# Tuning a nanobody against an Aeromicrobium stress response protein

The target is an Asp23/Gls24 family envelope stress response protein from Aeromicrobium, or possibly one domain of it. The binding site lies mostly on strands, where hydrophobic side chains sit near acidic ones, and extends into nearby loops.

Target sequence: MDPGRRAVETREAGYVRVGERLVGAEGVQHVVLEVVRHGSDGVTLLLGRLHGDEVRELLRRELGPDEPVRVRVDVGPTT

The binder is a 126-residue nanobody, numbered sequentially along its chain rather than by an antibody scheme.

Starting sequence: QVQLQESGGGLVQAGGSLRLSCAASERTSSIKIMGWFRQGPGKEREFAAAIDLRLGIKYYADSVKGRFTISRDNDKNTVYLQMNSLKPDDTAVYYCAASRRSDYPGLFSEKNFQYWGQGTQVTVSS

This is the structural model for those sequences.
């Protein structure tokens, strides 16, 4: 398959937005529930670990502003 | 002004099921989250379930996980709470609630919800 338009992109953590889904090891996904920005020092994310469309666990993760994260680029839910 | 109307409450035996509905009587695109809170006799009102109307992401209190399912219709003006395997401890007034916010600190706090229904009684007999 040619991944010219991928379902997952790598972004710097500083560009992550509320509502996006992050993809981790073994395809585990987290939805971004809150972003707290610390200027150029980075971000704190409140994440919801997903099972299907259900949030099962909340966690906080602190990341540098240029730290790479994998983000799903699928369209959001239907409008 | 958004108005919320619950229906579907009633009396049911333990182990039974009920389906609650909540309809918004006025349309607005500004509602981001809809959900359900409940208040049992002598207890504080507590979160039960919510759905993000744009993202379709669902949240449940631990006390109802696996037994309750929140869903929405295609036009997103109505949400449902399917309650299965009901227990006497589920006896409560169930309130529909809606929020204009999508940033989630305190998602489970009632003060983050701006619109409330009048409540519908669910009574589960042993």
């Amino acid at each position: 398959m040619d991944p010219g338009r991928r379902a997952v992109e790598t972004r710097e953590a500083g560009y992550v937005r509320v509502g996006e889904r992050l993809v981790g090891a073994e395809g585990v996904q987290h939805v971004v529930l809150e972003v707290v920005r610390h200027g150029s020092d980075g971000v704190t994310l409140l994440l919801g670990r997903l099972h299907g469309d259900e949030v099962r666990e909340l966690l906080r993760r602190e990341l540098g502003p240029d730290e790479p994260v994998r983000v799903r680029v699928d369209v959001g839910p239907t409008t | 002004q958004v108005q919320l109307q619950e229906s579907g409450g009633g009396l049911v035996q333990a182990g039974g099921s009920l389906r609650l509905s909540c309809a918004a009587s006025e349309r607005t695109s500004s509602i981001k989250i809809m959900g359900w809170f409940r208040q049992g006799p002598g207890k504080e009102r507590e979160f039960a379930a919510a759905i993000d109307l744009r993202l379709g992401i669902k949240y449940y209190a631990d006390s109802v996980k696996g037994r309750f399912t929140i869903s929405r219709d295609n036009d997103k003006n109505t949400v449902y709470l399917q309650m299965n395997s009901l227990k006497p401890d589920d006896t409560a007034v169930y309130y529909c609630a809606a929020s204009r916010r999508s940033d989630y600190p305190g998602l489970f706090s009632e003060k983050n919800f701006q619109y409330w229904g009048q409540g519908t009684q669910v009574t589960v007999s042993s």

Nothing here is measured in a lab: every structure is computed, and each effect is judged from the modelled interface.

Initially, the binder's CDR2 loop supplies most contacts. Its Lys58 forms backbone hydrogen bonds with target Asp53 and Val55, as neighbouring strands do, and a salt bridge with Asp53. Binder Arg54 meets target Pro77, Leu55 meets Gly19, Ile57 meets Val31, and Tyr59 lies across Leu33 and Val55. The binder's framework Tyr60 rests on target Glu54, and its CDR3 Tyr104 on Leu33.

Each variant mutates the binder and is compared with the reference, the best design so far.

## 1. Arg54 to Gly

Changing Arg54 to Gly is predicted to be neutral. The CDR2 arginine rests against target Pro77, whereas glycine, with no side chain, makes no lasting contact. This suggests that the Pro77 contact contributes little, and the starting design remains the reference.

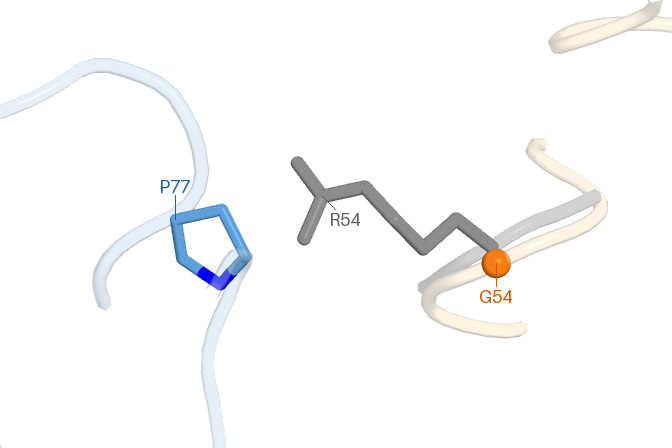
Arg54 to Gly near target Pro77, with the old side chain in gray, the new residue in orange and the target in blue. The close-ups each come from a single predicted structure, whose polar contacts are dashed; the description keeps to bonds found in a majority of the models.

## 2. Arg54 to Lys

With Arg54 changed to Lys, the design ranks about the same. Lysine keeps the positive charge and the contact with target Pro77, while binder Tyr104 also reaches target Leu58. Neither difference in side chain nor added contact brings an evident advantage, so the reference stays.

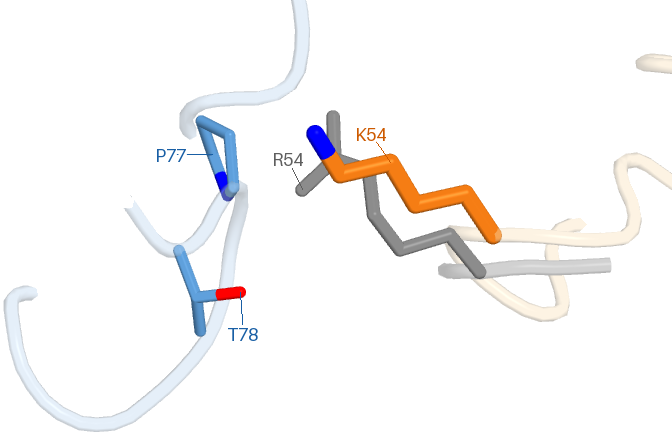
Arg54 to Lys, with target Pro77 and Thr78.

## 3. Phe108 to Tyr

Mutating Phe108 to Tyr is expected to leave affinity unchanged. This CDR3 phenylalanine only grazes target Leu58, and tyrosine has no consistent partner. There is probably little to lose at such a marginal contact, and the mutation is not kept.

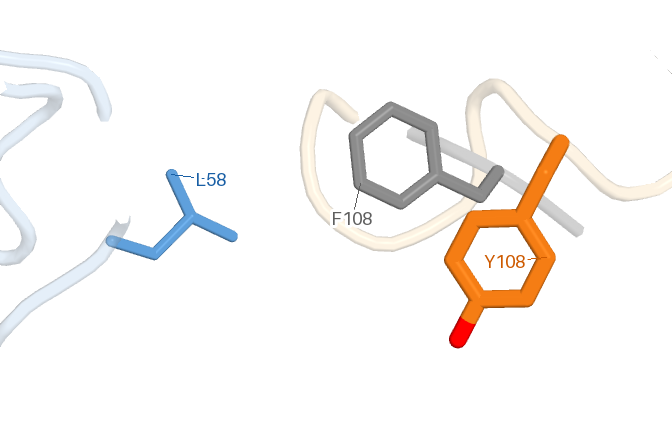
Phe108 to Tyr, with target Leu58.

## 4. Arg54 to Tyr, Gly56 to Asp, Lys58 to Leu

The variant combining Arg54 to Tyr, Gly56 to Asp and Lys58 to Leu is predicted to bind worse. No reliable binding arrangement emerges, so only the old contacts can guide us. Leucine cannot reproduce the Lys58 salt bridge to target Asp53, and Asp56 adds a negative charge where glycine skims that same acid. Both are plausible costs, but they cannot be separated from each other or from the change beside target Pro77. The variant is dropped.

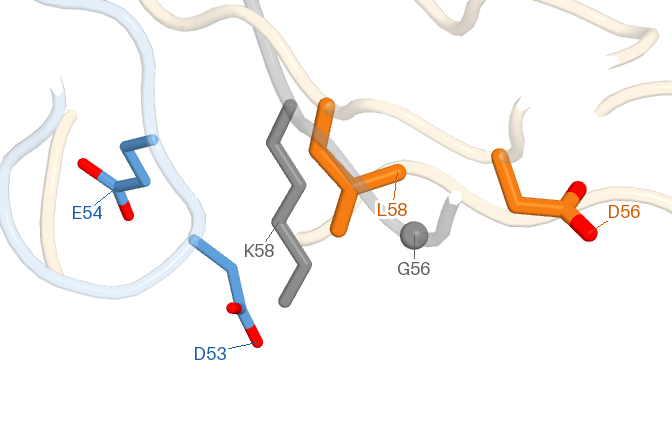
Lys58 to Leu and Gly56 to Asp, with target Asp53 and Glu54.

## 5. Ser102 to Thr

Ser102 to Thr makes no appreciable difference to the ranking. In CDR3, serine brushes target Val18 and Leu33, and threonine brushes only Leu33. The extra methyl group finds no substantial packing, and the reference stands.

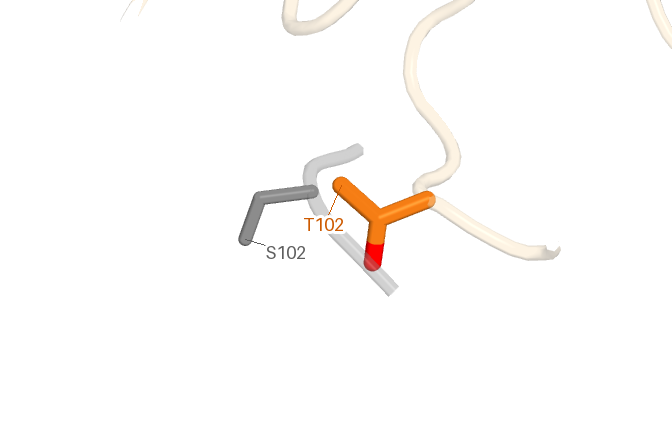
Ser102 to Thr, with no target residue near enough to draw.

## 6. Tyr104 to Asp

Replacing Tyr104 with Asp is expected to reduce affinity. The tyrosine ring lies against target Leu33, but the aspartate variant cannot be placed with confidence. A short, charged side chain is probably a poor partner for leucine, which cannot replace the water that a carboxylate sheds on burial. Tyrosine stays in the reference.

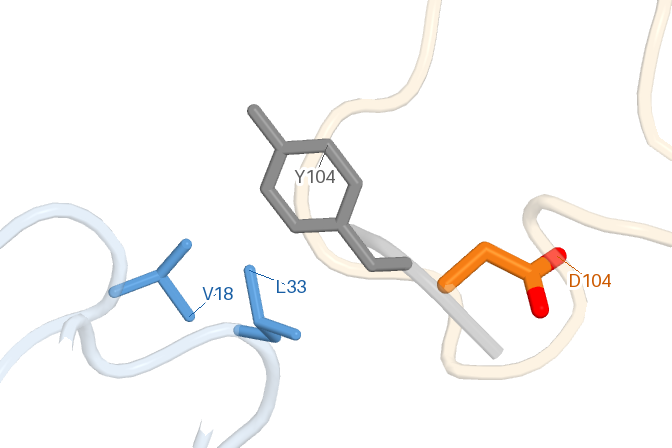
Tyr104 to Asp, with target Val18 and Leu33.

## 7. Gly56 to Tyr

Gly56 to Tyr is predicted to be neutral. Both residues make only glancing contact with target Asp53 from this CDR2 position. The large ring apparently finds room without finding a useful surface, so it is not retained.

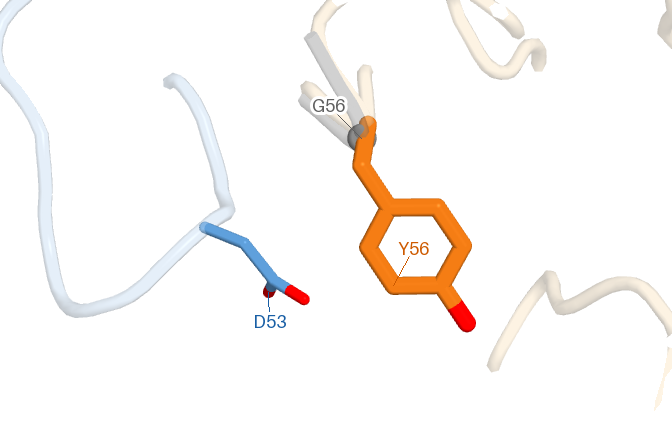
Gly56 to Tyr, with target Asp53.

## 8. Tyr104 to His

With Tyr104 mutated to His, the nanobody is predicted to bind far better. Histidine still lies against target Leu33, but the binder shifts on the target, and its neighbouring Pro105 now settles against target Leu46 and Leu58.

One interpretation is that the smaller ring preserves the Leu33 contact while letting CDR3 sit against more of the hydrophobic surface. A mutation can matter through its neighbours even when its own partner stays the same. This variant becomes the reference.

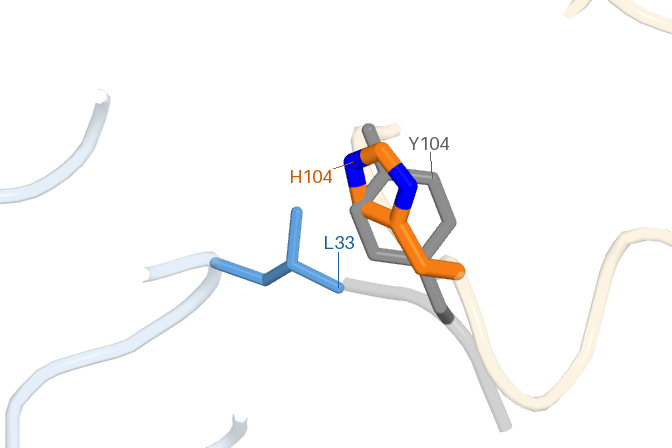
Tyr104 to His beside target Leu33, with the old binder laid onto the new pose.

## 9. Lys58 to Tyr, Tyr59 to Ile, His104 to Leu

Together, Lys58 to Tyr, Tyr59 to Ile and His104 to Leu rank far worse. The prediction yields no dependable complex. The mutations remove the charge that pairs with target Asp53, the ring against target Val55 and the ring against target Leu33. Disturbing both loops at once may explain the drop, but no single mutation can be blamed. None is kept.

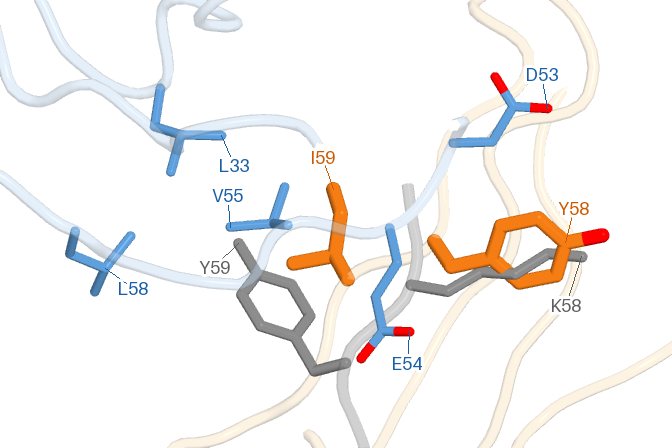
Lys58 to Tyr and Tyr59 to Ile, with target Leu33, Asp53, Glu54, Val55 and Leu58.

## 10. Leu55 to Pro, Ile57 to Tyr, Ser102 to Asp

The combination of Leu55 to Pro, Ile57 to Tyr and Ser102 to Asp is predicted to be strongly deleterious. In the reference, Leu55 contacts target Gly19 and Pro77, Ile57 contacts target Val31 and Val55, and Ser102 skims target Glu34. The variant's placement is too uncertain to read. Proline could distort CDR2, tyrosine could crowd the valines, and aspartate could repel Glu34. These remain guesses, and the reference holds.

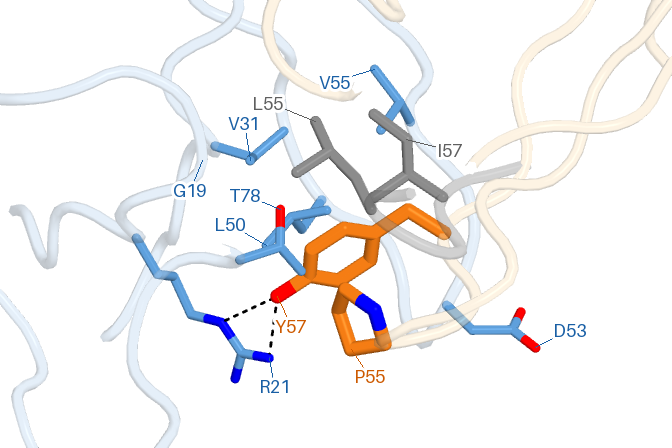
Ile57 to Tyr and Leu55 to Pro, with target residues including Gly19, Val31 and Val55.

## 11. Arg54 to Phe, Gly56 to Leu, Ser102 to His

Introducing Arg54 to Phe, Gly56 to Leu and Ser102 to His is expected to hurt. Positions 54 and 102 give up their faint contacts, with target Val18 and Pro77 and with target Glu34 respectively, while Leu56 still only grazes target Asp53. The unmutated binder Leu55 also loses its contact with target Gly19. Each position tolerates a change alone, so these particular side chains, or their combination, may unsettle the loops. The set is discarded.

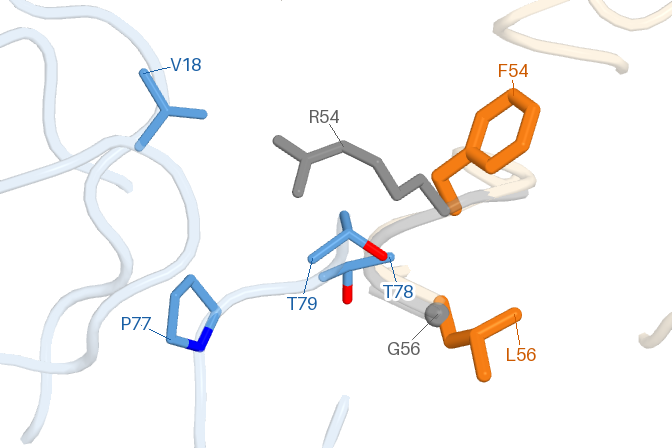
Arg54 to Phe and Gly56 to Leu, with target Val18, Pro77, Thr78 and Thr79.

## 12. Ile57 to Phe, Ser102 to Val, Pro105 to Val

A variant carrying Ile57 to Phe, Ser102 to Val and Pro105 to Val is predicted to bind far worse. Phe57 keeps target Val31 and Val55 and extends to Leu50 and Asp53. Val102, like serine, skims target Glu34, and Val105 holds target Leu46 but loses Leu58. Touching more residues need not mean fitting better: the phenyl ring may crowd the surface, although its effect is not isolated. The reference is unchanged.

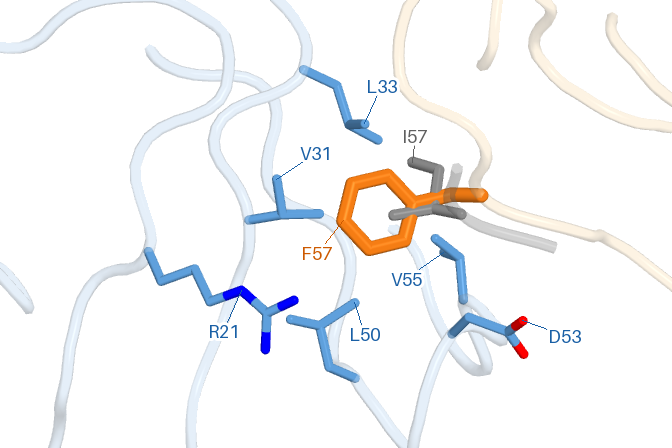
Ile57 to Phe, with target residues including Val31, Leu50, Asp53 and Val55.

## 13. Ile57 to Val

Shortening Ile57 to Val is expected to enhance affinity. Isoleucine touches target Val31 and Val55, while valine here contacts only Val55. No new contact explains the gain. Valine keeps the branched, hydrophobic character with one carbon fewer, which may let CDR2 sit more comfortably against the target strands. This variant is the new reference.

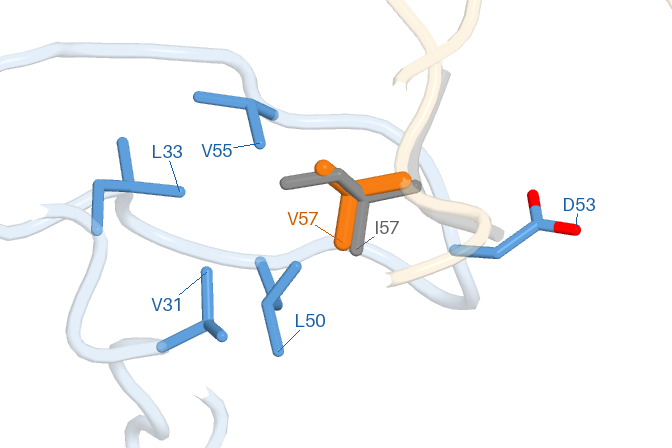
Ile57 to Val, with target Val31, Leu33, Leu50, Asp53 and Val55.

## 14. Ser109 to Thr

Ser109 to Thr is predicted to be deleterious. Neither residue holds a contact with the target, yet other parts of CDR3 rearrange. Binder His104 leaves target Leu33, and Pro105 trades target Leu58 for Leu33. Binder Asp103 also moves away from the like charge of target Glu34, but any relief is apparently outweighed. Threonine may alter the loop's shape from a distance, and serine is kept.

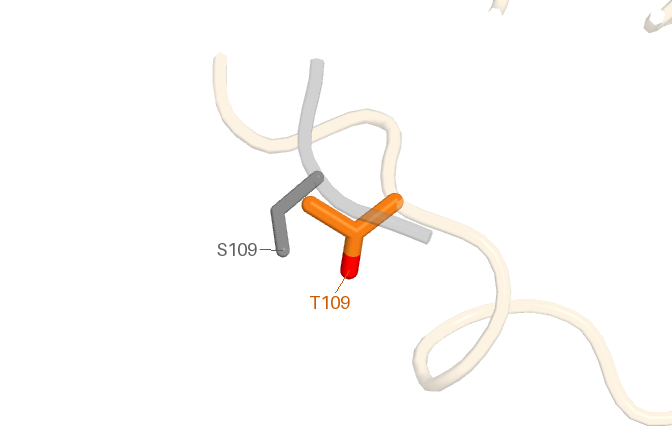
Ser109 to Thr, with no target residue close enough to show.

## 15. Leu107 to Ile, Phe108 to Met, Phe113 to Tyr

With Leu107 to Ile, Phe108 to Met and Phe113 to Tyr, the design ranks better. None of these CDR3 positions makes a persistent target contact before or after, so the contacts do not explain the result. The mutations might support the loop's binding shape, but the credit belongs to the set. All three enter the reference.

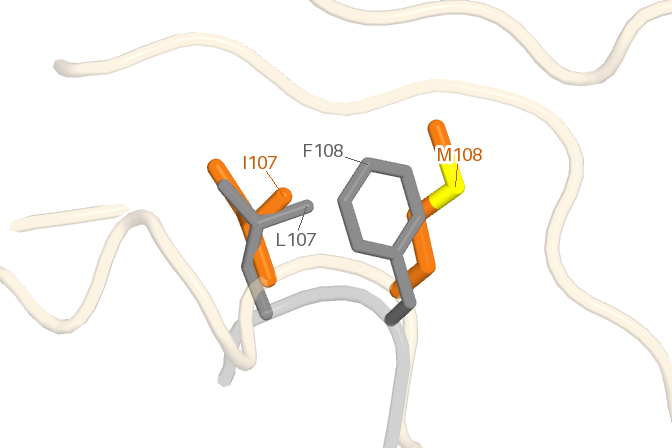
Leu107 to Ile and Phe108 to Met, with no target residue within drawing range.

## 16. Pro105 to Glu

Mutating Pro105 to Glu is expected neither to help nor to hurt. Proline lies on target Leu46 and Leu58. Glutamate keeps Leu46, loses Leu58 and forms a salt bridge with target Arg60. The charge pair might offset the lost packing, or both may matter little. Proline stays.

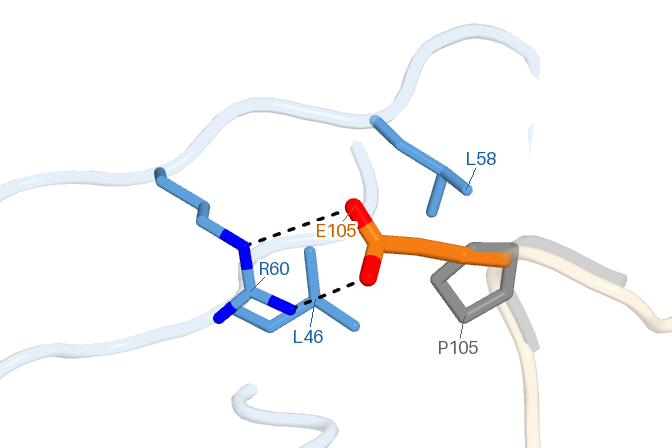
Pro105 to Glu, with target Leu46, Leu58 and Arg60.

## 17. Pro105 to Ile

Pro105 to Ile ranks level with the reference. Isoleucine also keeps target Leu46 and loses Leu58, this time without a salt bridge. The Leu58 contact therefore seems dispensable in this setting, while Leu46 is the partner that all these side chains share. The mutation is not adopted.

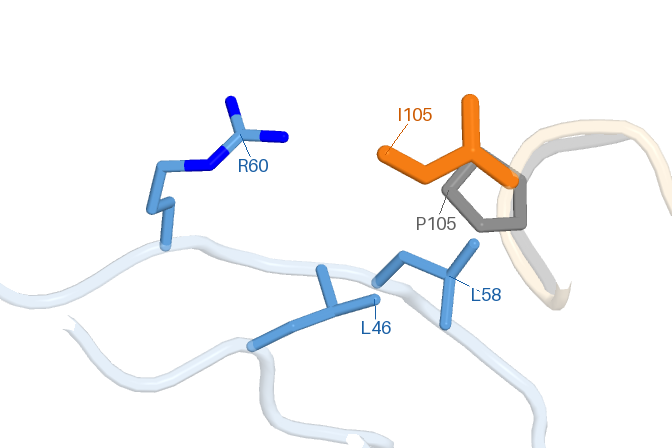
Pro105 to Ile, with target Leu46, Leu58 and Arg60.

## 18. Val57 to Leu, Tyr59 to Arg, His104 to Phe

Combining Val57 to Leu, Tyr59 to Arg and His104 to Phe is expected to reduce affinity sharply. Leu57 touches target Val31 and Val55, as valine does in the current reference. Arg59 replaces tyrosine's packing against target Val55 with fleeting contacts to Val55, Arg56 and Glu57. Phe104 keeps target Leu33 and adds Val55. Elsewhere, binder Leu55 loses target Val18, and Pro105 loses target Leu58. Extra bulk and the loss of the tyrosine ring may both disturb the fit, though their shares are unknown. The variant is set aside.

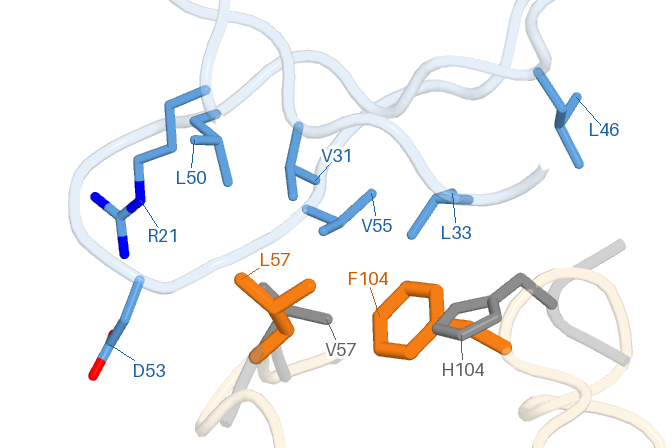
Val57 to Leu and His104 to Phe, with target residues including Val31, Leu33 and Val55.

## The final design

The best design is variant 15, which carries Ile57 to Val, Tyr104 to His, Leu107 to Ile, Phe108 to Met and Phe113 to Tyr. It ranks far better than the start, and its interface is predicted with confidence.

Final sequence: QVQLQESGGGLVQAGGSLRLSCAASERTSSIKIMGWFRQGPGKEREFAAAIDLRLGVKYYADSVKGRFTISRDNDKNTVYLQMNSLKPDDTAVYYCAASRRSDHPGIMSEKNYQYWGQGTQVTVSS

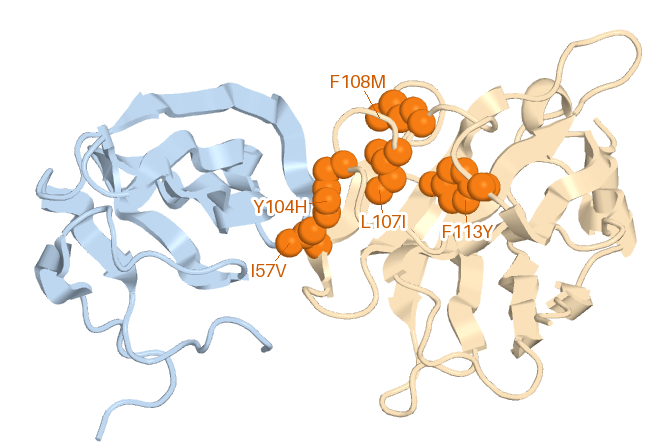
The final complex, with the target in pale blue, the binder in pale orange and side chains that differ from the start as orange spheres.

## What this target wants from a binder

The predictions favor a CDR2 that pairs with the target backbone at Asp53 and Val55, with binder Lys58 supplying a positive charge to Asp53. They favor a small, branched hydrophobic residue at binder position 57, valine over isoleucine, against target Val31 and Val55. Around these, binder Tyr59 covers target Val55 and Leu55 meets target Val18, while framework Tyr60 packs against target Glu54 and Lys65 forms a salt bridge with it. Positions 55, 58 and 59 change only in combinations, and 60 and 65 never change, so their individual importance is inferred.

In CDR3, the clearest predicted preference is histidine at position 104, against target Leu33. Position 105 reaches target Leu46 and accepts proline, glutamate or isoleucine. Ile107, Met108 and Tyr113 are favored as a group, away from the interface. Binder positions 54, 56 and 102 tolerate the single mutations tried but gain nothing from them.

The predictions argue against aspartate at 104 and threonine at 109. More tentatively, since the evidence comes from combined mutations, they also disfavor larger side chains at 57, leucine or phenylalanine at 104, and giving up Lys58 or Tyr59.